The starting design is a 65-residue minibinder with a helix and several strands, and the modelling cannot place it on its target with any confidence. That target is a coenzyme Q-binding protein COQ10 START domain-containing protein from a Verrucomicrobiales bacterium.

Target sequence: MIHFEKTSVLSVCARKLYDWHLQPGALEALTPPSEPVRVLNESFVLEEHAELTLELSLGPFKLHWIAHHQNIVPERRFDDIQRKGPFKHWHHQHLFEPLSEETTRMRDVIACSLPGGAVADRLLGWAVRKKLRRLFDYRHKQLYDRFGHAKPAFVTNG

Starting binder: QGLQFFLLKEKIPEFEKLAKELLPENGWELVEFKYNEKTKILKLKFIDDKGELISYTIFVKDKNQ

Modelled complex:
């Protein structure tokens, strides 16, 4: 099993940050232009067991990814599990922890495995982690550019 | 398959050594490990313990990329 996590602290409340992730175009905005993604659903509402169908571009080839959503706690969490895609297993947790009324700790937590299982994970896990770091560094930078870094705590931290 | 992997050219010998040690240690068979200098593609194929063929295409980069 390959594990990856990225954490950021953003100057935005958890409700607004969570709701922004649900807007049409959010995923495309968070994805590097060099690895474009297209949402194929005509409409999508985040709810338990809802499926999002994505088209990924990999050089000259198109790949369909189907994400199954579960463990939804409004304004706090939603998970996606790969129903169809390039991994043998994929589980992505989106976590939104309010630190204050205006500040949120956001975590992207991924557990995945490759076709070929534990052996492939040991051979290629370094490459998968490198790709995930690139994708999520971009994603978190886009969120920082949109919402700002957390403001210094003046009174509450002492 | 759907994922693109990149490997520094200087790391190919180390990666090949790892594949040749790890696959038999787990009862798996390395079928192909072949680098094409013209295309800059490394092909990796192996058979798992259930007899399934697993294939990967790895793009090879020079050191300063």
């Amino acid at each position: 099993m390959i594990h990856f996590e990225k954490t950021s602290v953003l100057s935005v409340c958890a409700r607004k940050l969570y709701d922004w992730h649900l807007q049409p175009g959010a995923l495309e905005a968070l994805t590097p232009p060099s690895e474009p993604v297209r949402v194929l659903n005509e409409s999508f509402v985040l709810e338990e067991h809802a499926e999002l169908t994505l088209e990924l571009s990999l050089g000259p080839f198109k790949l369909h990814w189907i994400a199954h959503h579960q463990n939804i706690v409004p304004e706090r969490r939603f998970d996606d599990i790969q129903r169809k895609g390039p991994f043998k297993h994929w589980h992505h947790q989106h976590l939104f922890e309010p630190l204050s009324e205006e500040t949120t700790r956001m975590r992207d937590v991924i557990a995945c495995s490759l076709p070929g299982g534990a052996v492939a994970d040991r051979l290629l896990g370094w490459a998968v982690r490198k790709k995930l770091r690139r994708l999520f560094d971009y994603r978190h930078k886009q969120l920082y550019d949109r919402f700002g870094h957390a403001k210094p705590a003046f009174v509450t931290n002492g | 398959q759907g994922l693109q992997f990149f490997l520094l050219k200087e790391k190919i010998p180390e990666f090949e050594k790892l594949a040749k040690e790890l696959l038999p240690e787990n009862g798996w068979e390395l079928v192909e490990f072949k680098y094409n200098e013209k295309t800059k593609i490394l092909k990796l194929k192996f058979i798992d313990d259930k007899g399934e063929l697993i294939s990967y295409t790895i793009f090879v980069k020079d050191k300063n990329q």

All structures here are computer models, and every effect on binding is predicted from them, not measured. Each mutant is compared with the parent, the best design so far. Changes always refer to the binder, and target residues are marked as such.

## Mutant 1: G2A + I54R

Problem: How does G2A + I54R change predicted affinity for the target?

Solution: It probably lowers it. The opening loop loses a flexible glycine, and the fourth strand trades a hydrophobic side chain for a charged one. Neither parent nor mutant docks convincingly, and the two effects cannot be separated.

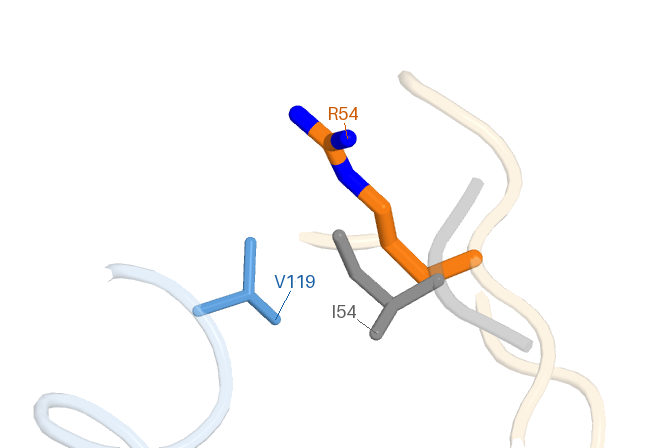
I54R near target V119, with the old binder laid onto the new pose, the old side chain gray, the new one orange and target residues blue. Throughout, dashed lines are the polar contacts of just the one model drawn; the text goes by what most predictions agree on, which may be fewer bonds.

## Mutant 2: L3S

Problem: Up, down or flat: predicted binding after L3S?

Solution: Down. A small polar serine replaces leucine in the opening loop. Losing hydrophobic surface may be the cost, but there is no reliable pose to check.

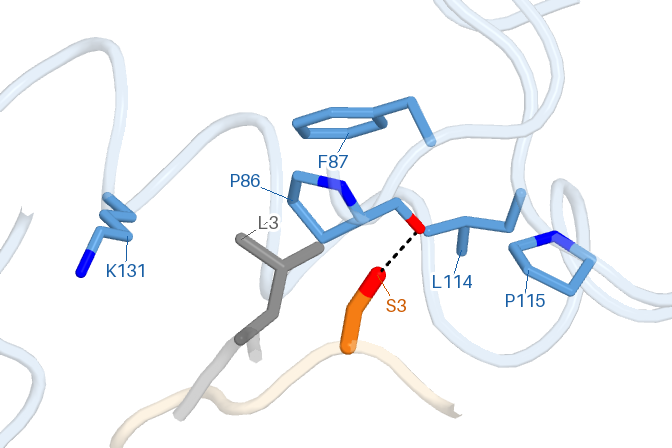
L3S with target P86, F87, L114, P115 and K131.

## Mutant 3: F6V

Problem: What does F6V do to binding in the model?

Solution: It leaves predicted binding about the same. The first strand gives up an aromatic ring for a smaller, strand-friendly valine. Placement remains uncertain, and the parent stays.

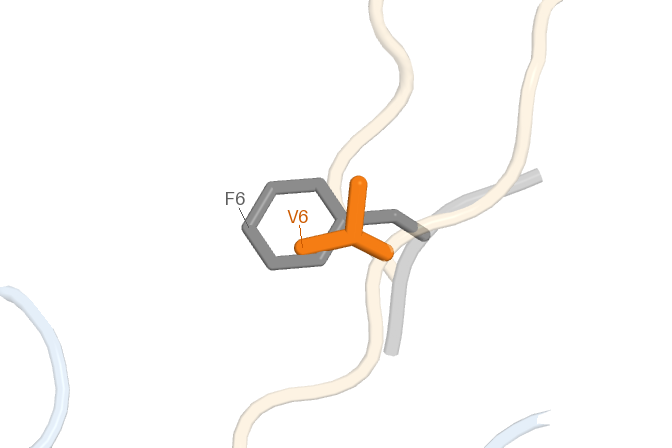
F6V, with no target residue close enough to draw.

## Mutant 4: Y56P

Problem: Is Y56P predicted to be deleterious to binding?

Solution: Yes. Proline removes the tyrosine ring and a backbone NH from the fourth strand, which could disturb the sheet. With docking still unsettled, no particular contact can be blamed.

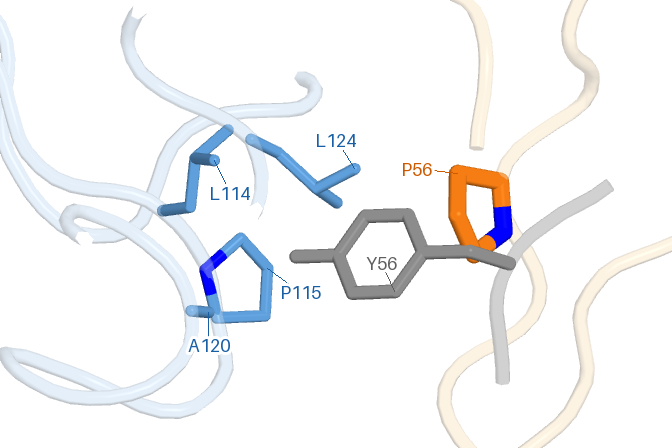
Y56P with target L114, P115, A120 and L124.

## Mutant 5: Q1Y + F15E

Problem: How does Q1Y + F15E affect computed affinity?

Solution: It probably leaves it unchanged. The first residue gains a ring, while the helix swaps one for a negative charge. Neither design has a dependable pose, so this says little about either position. The parent is kept.

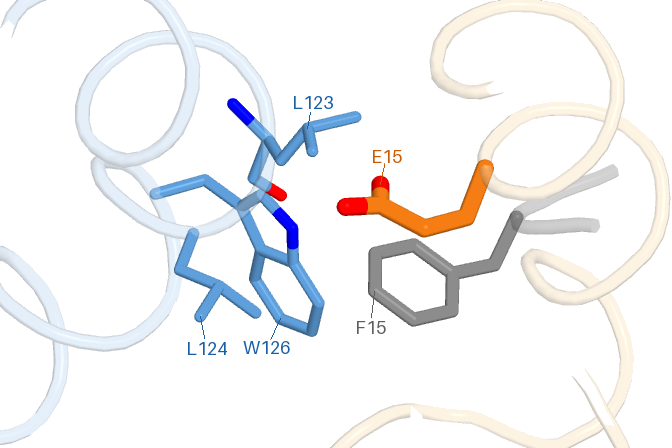
F15E with target L123, L124 and W126.

## Mutant 6: Q1R + Y56S

Problem: Does predicted binding go up, down or stay flat after Q1R + Y56S?

Solution: Down. The binder's tip gains a positive charge and the fourth strand again loses its tyrosine. Either could be responsible, and there are no trustworthy contacts to consult.

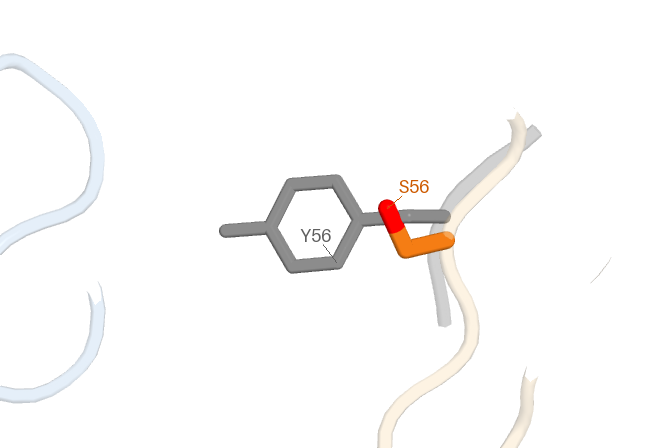
Y56S, with the old binder laid onto the new pose and no target residue close enough to draw.

## Mutant 7: Q4P

Problem: What is Q4P expected to do to binding?

Solution: It enhances predicted binding, and the binder now has a well-defined pose. P4, in the opening loop, rests against target L58 and F61. Proline offers these hydrophobic residues a nonpolar ring and also restricts the backbone, which may help hold the loop in place. This mutant becomes the parent.

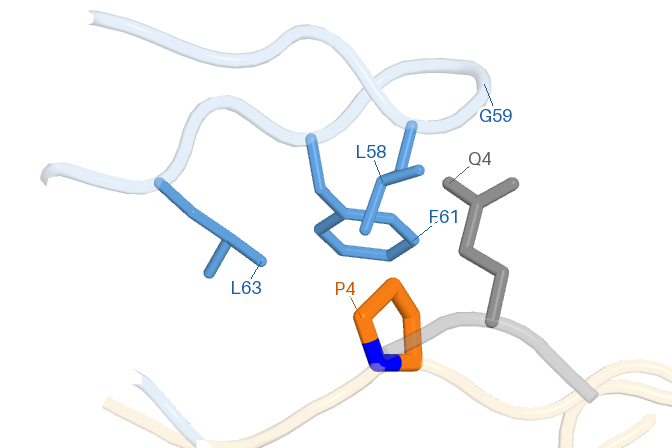
Q4P with target L58, G59, F61 and L63.

## Mutant 8: F5S + Y56N

Problem: Is F5S + Y56N deleterious to modelled binding?

Solution: Yes, severely. In the parent, F5 on the first strand nestles among target L114, L124, A127 and V128. Y56 also touches target L124 and hydrogen-bonds to the backbone of target P115. With both rings replaced by small polar groups, the pose becomes unreliable. Lost hydrophobic burial is a likely cause, though each change's share is unknown.

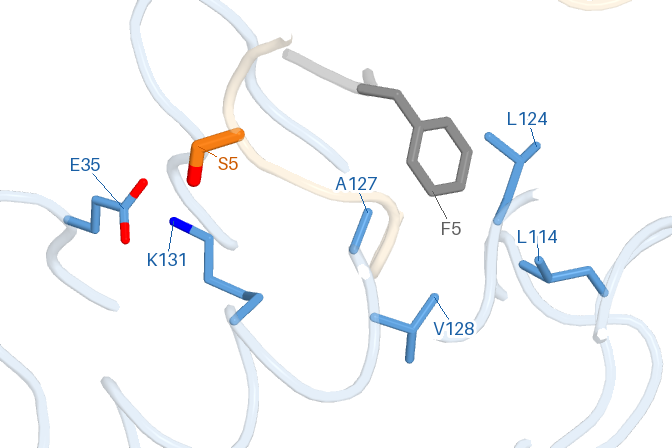
F5S, laid onto the earlier design's pose, with target E35, L114, L124, A127, V128 and K131.

## Mutant 9: F5W

Problem: How does F5W change predicted affinity?

Solution: It probably lowers it sharply. Tryptophan is still aromatic, yet the binder again loses its clear placement. The hollow formed by target L114, L124, A127 and V128 seems to suit phenylalanine's size and shape, and may have no room for a second ring.

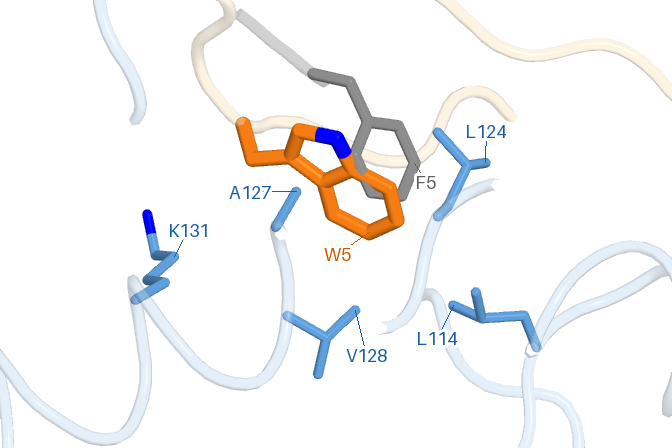
F5W with target L114, L124, A127, V128 and K131.

## Mutant 10: L3I

Problem: Up, down or flat: computed binding after L3I?

Solution: Down. Both side chains lie against target P86 and F87, so the contacts do not explain the drop. Since serine also fared worse here, leucine's shape may matter along with its hydrophobicity.

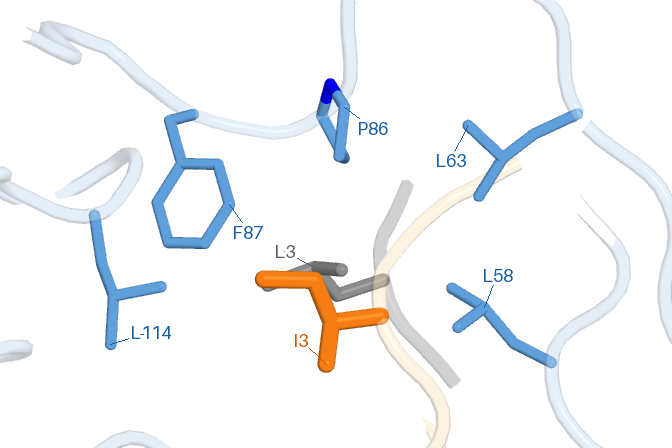
L3I with target L58, L63, P86, F87 and L114.

## Mutant 11: Q1I

Problem: What does Q1I do to modelled binding?

Solution: It impairs it. Q1 hydrogen-bonds to the backbone of target H64, whereas isoleucine has no polar side-chain group and finds no lasting contact. F5 also loses touch with target L114 and L124, and L23 with target V119. The glutamine may help seat the rest of the binder.

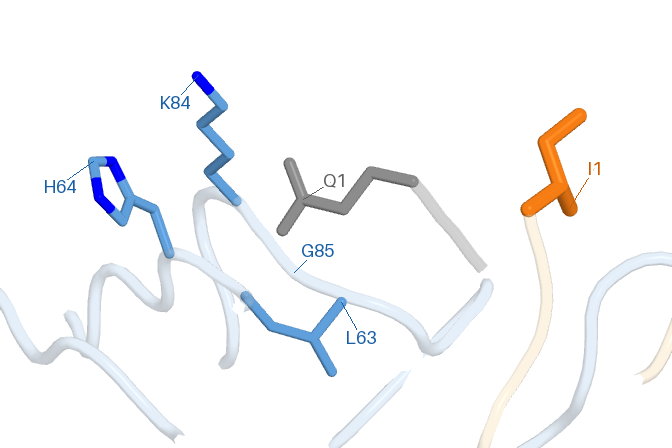
Q1I with target L63, H64, K84 and G85.

## Mutant 12: L18R + K34N

Problem: Is L18R + K34N predicted to harm binding?

Solution: No, it is advantageous. On the helix, L18 leaned on target L123, while R18 instead hydrogen-bonds to the backbone of target R122. Position 34, on the second strand, makes no steady contact in either form. The long, polar arginine is a plausible source of the gain, but it is not tested alone. Both changes carry forward.

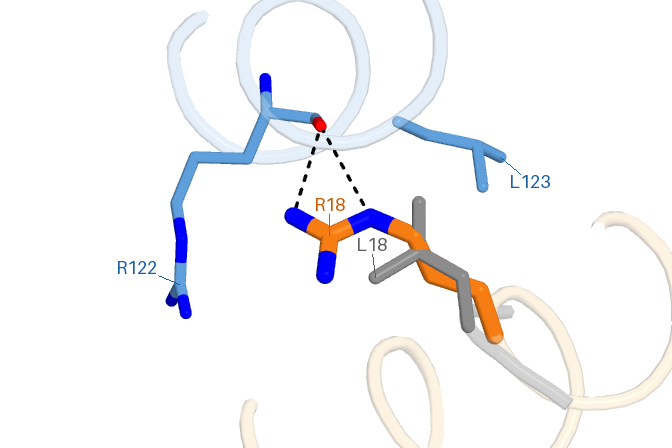
L18R with target R122 and L123.

## Mutant 13: L23I

Problem: How does L23I change expected affinity?

Solution: It probably leaves it about the same. On the helix, L23 only grazes target V119, and I23 meets target L123 instead. Trading one hydrophobic contact for another seems to gain little, so the parent keeps leucine.

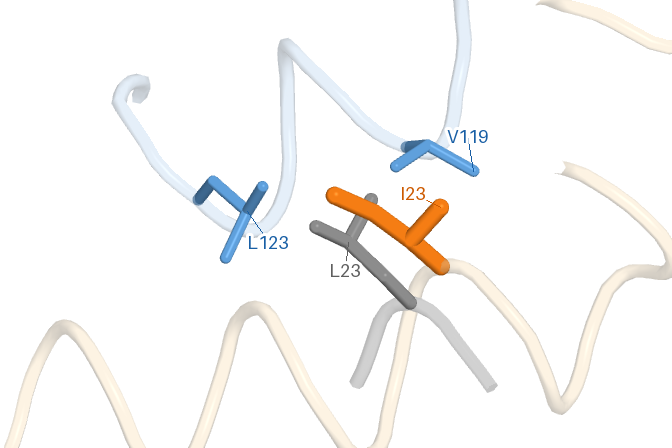
L23I with target V119 and L123.

## Mutant 14: R18W

Problem: Up, down or flat: predicted binding after R18W?

Solution: Far down. The parent's R18 reaches the backbone of target R122, but with tryptophan the binder no longer docks convincingly. Leucine supported a pose without that hydrogen bond, so the bulky, rigid ring is the likelier problem.

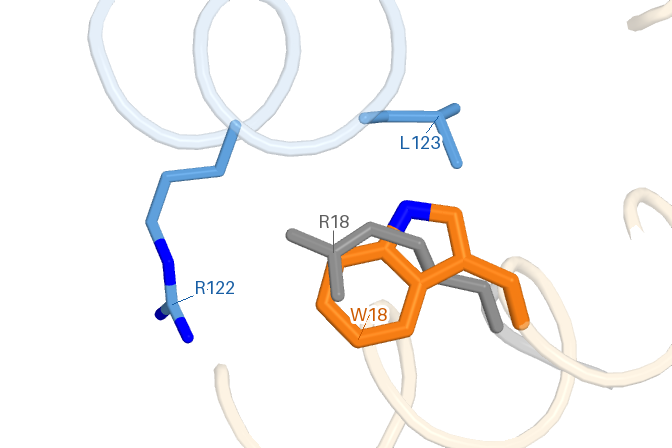
R18W with target R122 and L123.

## Mutant 15: F59Y

Problem: What does F59Y do to computed binding?

Solution: It enhances it. Either ring on the fourth strand sits against target F61, and the added hydroxyl shows no hydrogen bond to the target. Elsewhere, D48 gains contact with target G116, while K50 approaches the like-charged target K88. A small adjustment in fit may be at work, but these contacts give no clear explanation. Y59 joins the parent.

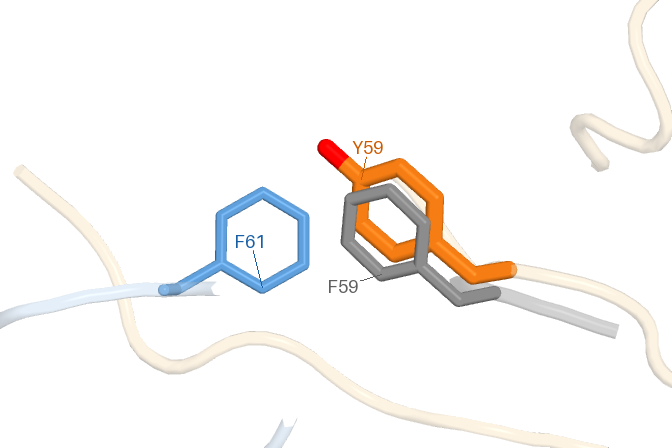
F59Y with target F61.

## Mutant 16: L23I

Problem: Is L23I deleterious to predicted binding in this new parent?

Solution: Yes. L23 now touches both target V119 and L123, while I23 merely brushes V119. W28 loses target A118, and F46 loses target A120 and L123. New contacts from A19, N26 and W28, to target L123, V119 and G116 respectively, apparently do not compensate. The once neutral swap may cost more because leucine is now better seated.

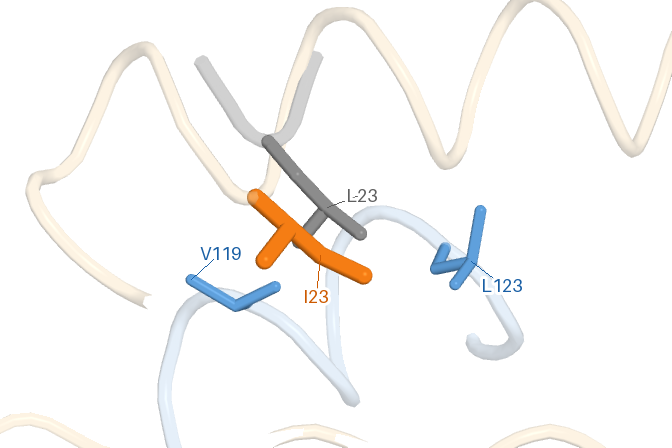
L23I with target V119 and L123.

## Mutant 17: P24A

Problem: How does P24A change modelled affinity?

Solution: It probably raises it, although neither residue makes steady contact with the target. Alanine restores a backbone NH and suits a helix better than proline, so the helix may settle differently. R18 and A19 now meet target L123, and L22 meets target V119. F46 loses target A120 and L123, and R18 gives up its hydrogen bond to target R122, which therefore seems dispensable. This is the new parent.

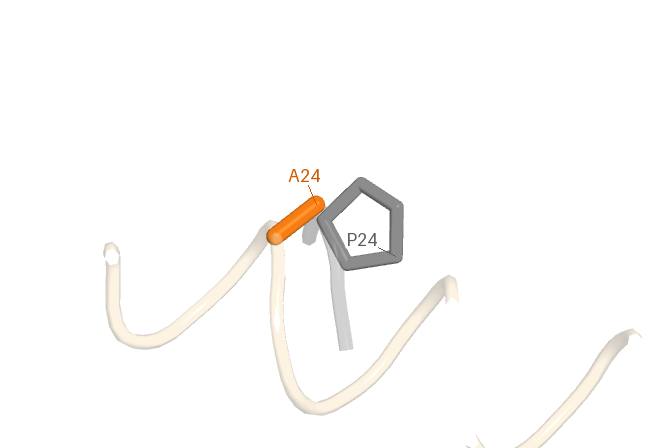
P24A, with no target residue close enough to draw.

## Mutant 18: P4D

Problem: Up, down or flat: expected binding after P4D?

Solution: Down. Where proline contacts target L58 and F61, aspartate barely reaches L58. Q1 also loses target L63, N26 loses target V119, and Y59 loses target F61. Like the original glutamine, a polar, more flexible residue appears ill suited to this hydrophobic patch.

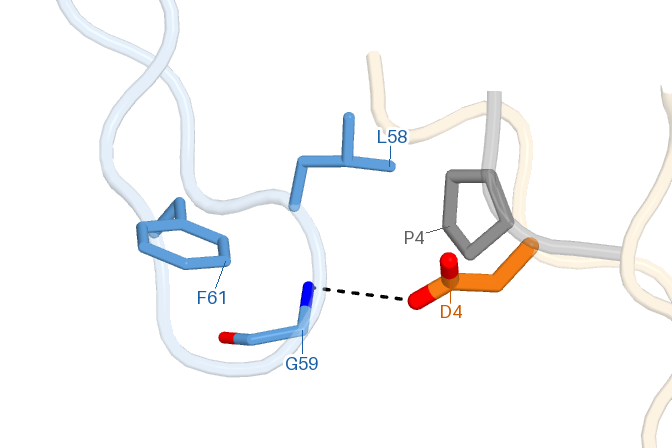
P4D with target L58, G59 and F61.

## Mutant 19: F15G

Problem: What is F15G predicted to do to binding?

Solution: It greatly impairs it. F15 extends from the helix onto target L123 and L124, contacts that glycine cannot keep. The pose shifts: Q1 leaves target L63 and L3 leaves target P86 and F87, while L44 picks up target L124 and Y59 picks up target P60. The ring probably anchors this pose, and glycine may also loosen the helix. The earlier neutral mutant containing F15E had no settled pose to lose.

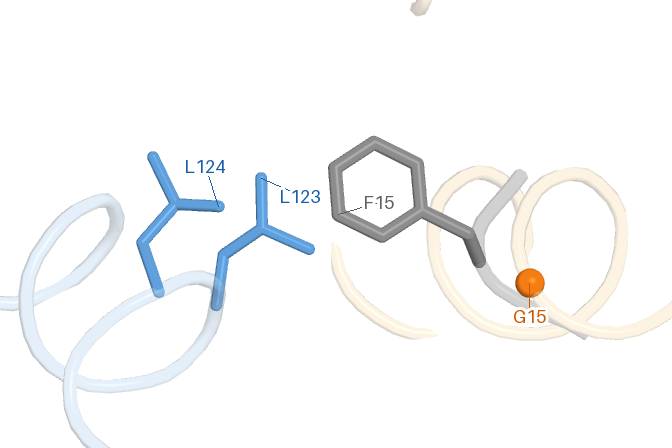
F15G with target L123 and L124.

## What the target wants

The best design is mutant 17, carrying Q4P + L18R + P24A + K34N + F59Y. It has a confidently modelled interface and is predicted to bind far better than the start.

Final binder: QGLPFFLLKEKIPEFEKRAKELLAENGWELVEFNYNEKTKILKLKFIDDKGELISYTIYVKDKNQ

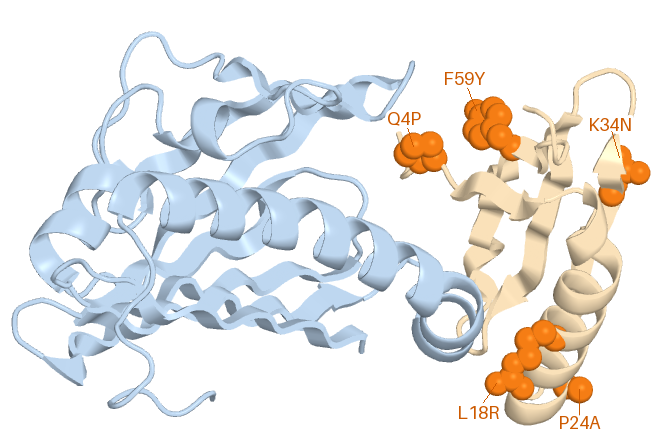
The whole final complex, with the target pale blue, the binder pale orange and side chains that differ from the start as orange spheres.

The predictions favor covering a largely hydrophobic site with well-fitted side chains. F5 and F15 appear to be the main anchors, on target L114, L123, L124, A127 and V128. Y56 lies beside target A120 and L124 and hydrogen-bonds to the backbone of target P115, and every mutant that replaced it fared worse. A19, L22, L23, N26, W28, F46 and I54 complete the cover along the target's stretch from P115 to L123.

In the opening loop, the models prefer leucine at position 3 against target P86 and F87, and proline at position 4 against target L58 and F61, with tyrosine at position 59 also meeting F61. Polar residues have a place too: Q1 ends up hydrogen-bonded to the backbone of target K62, and E25 forms a salt bridge with target R122. Flexible R18 is accommodated on target L123 despite the like charge of target R122 nearby.

The predictions argue against tryptophan at 5 or 18, glycine at 15, aspartate at 4, and proline at 24 or 56. They also disfavor isoleucine at 1, 3 and, in the later parent, 23. This target seems to ask for the right shape as much as for hydrophobic surface.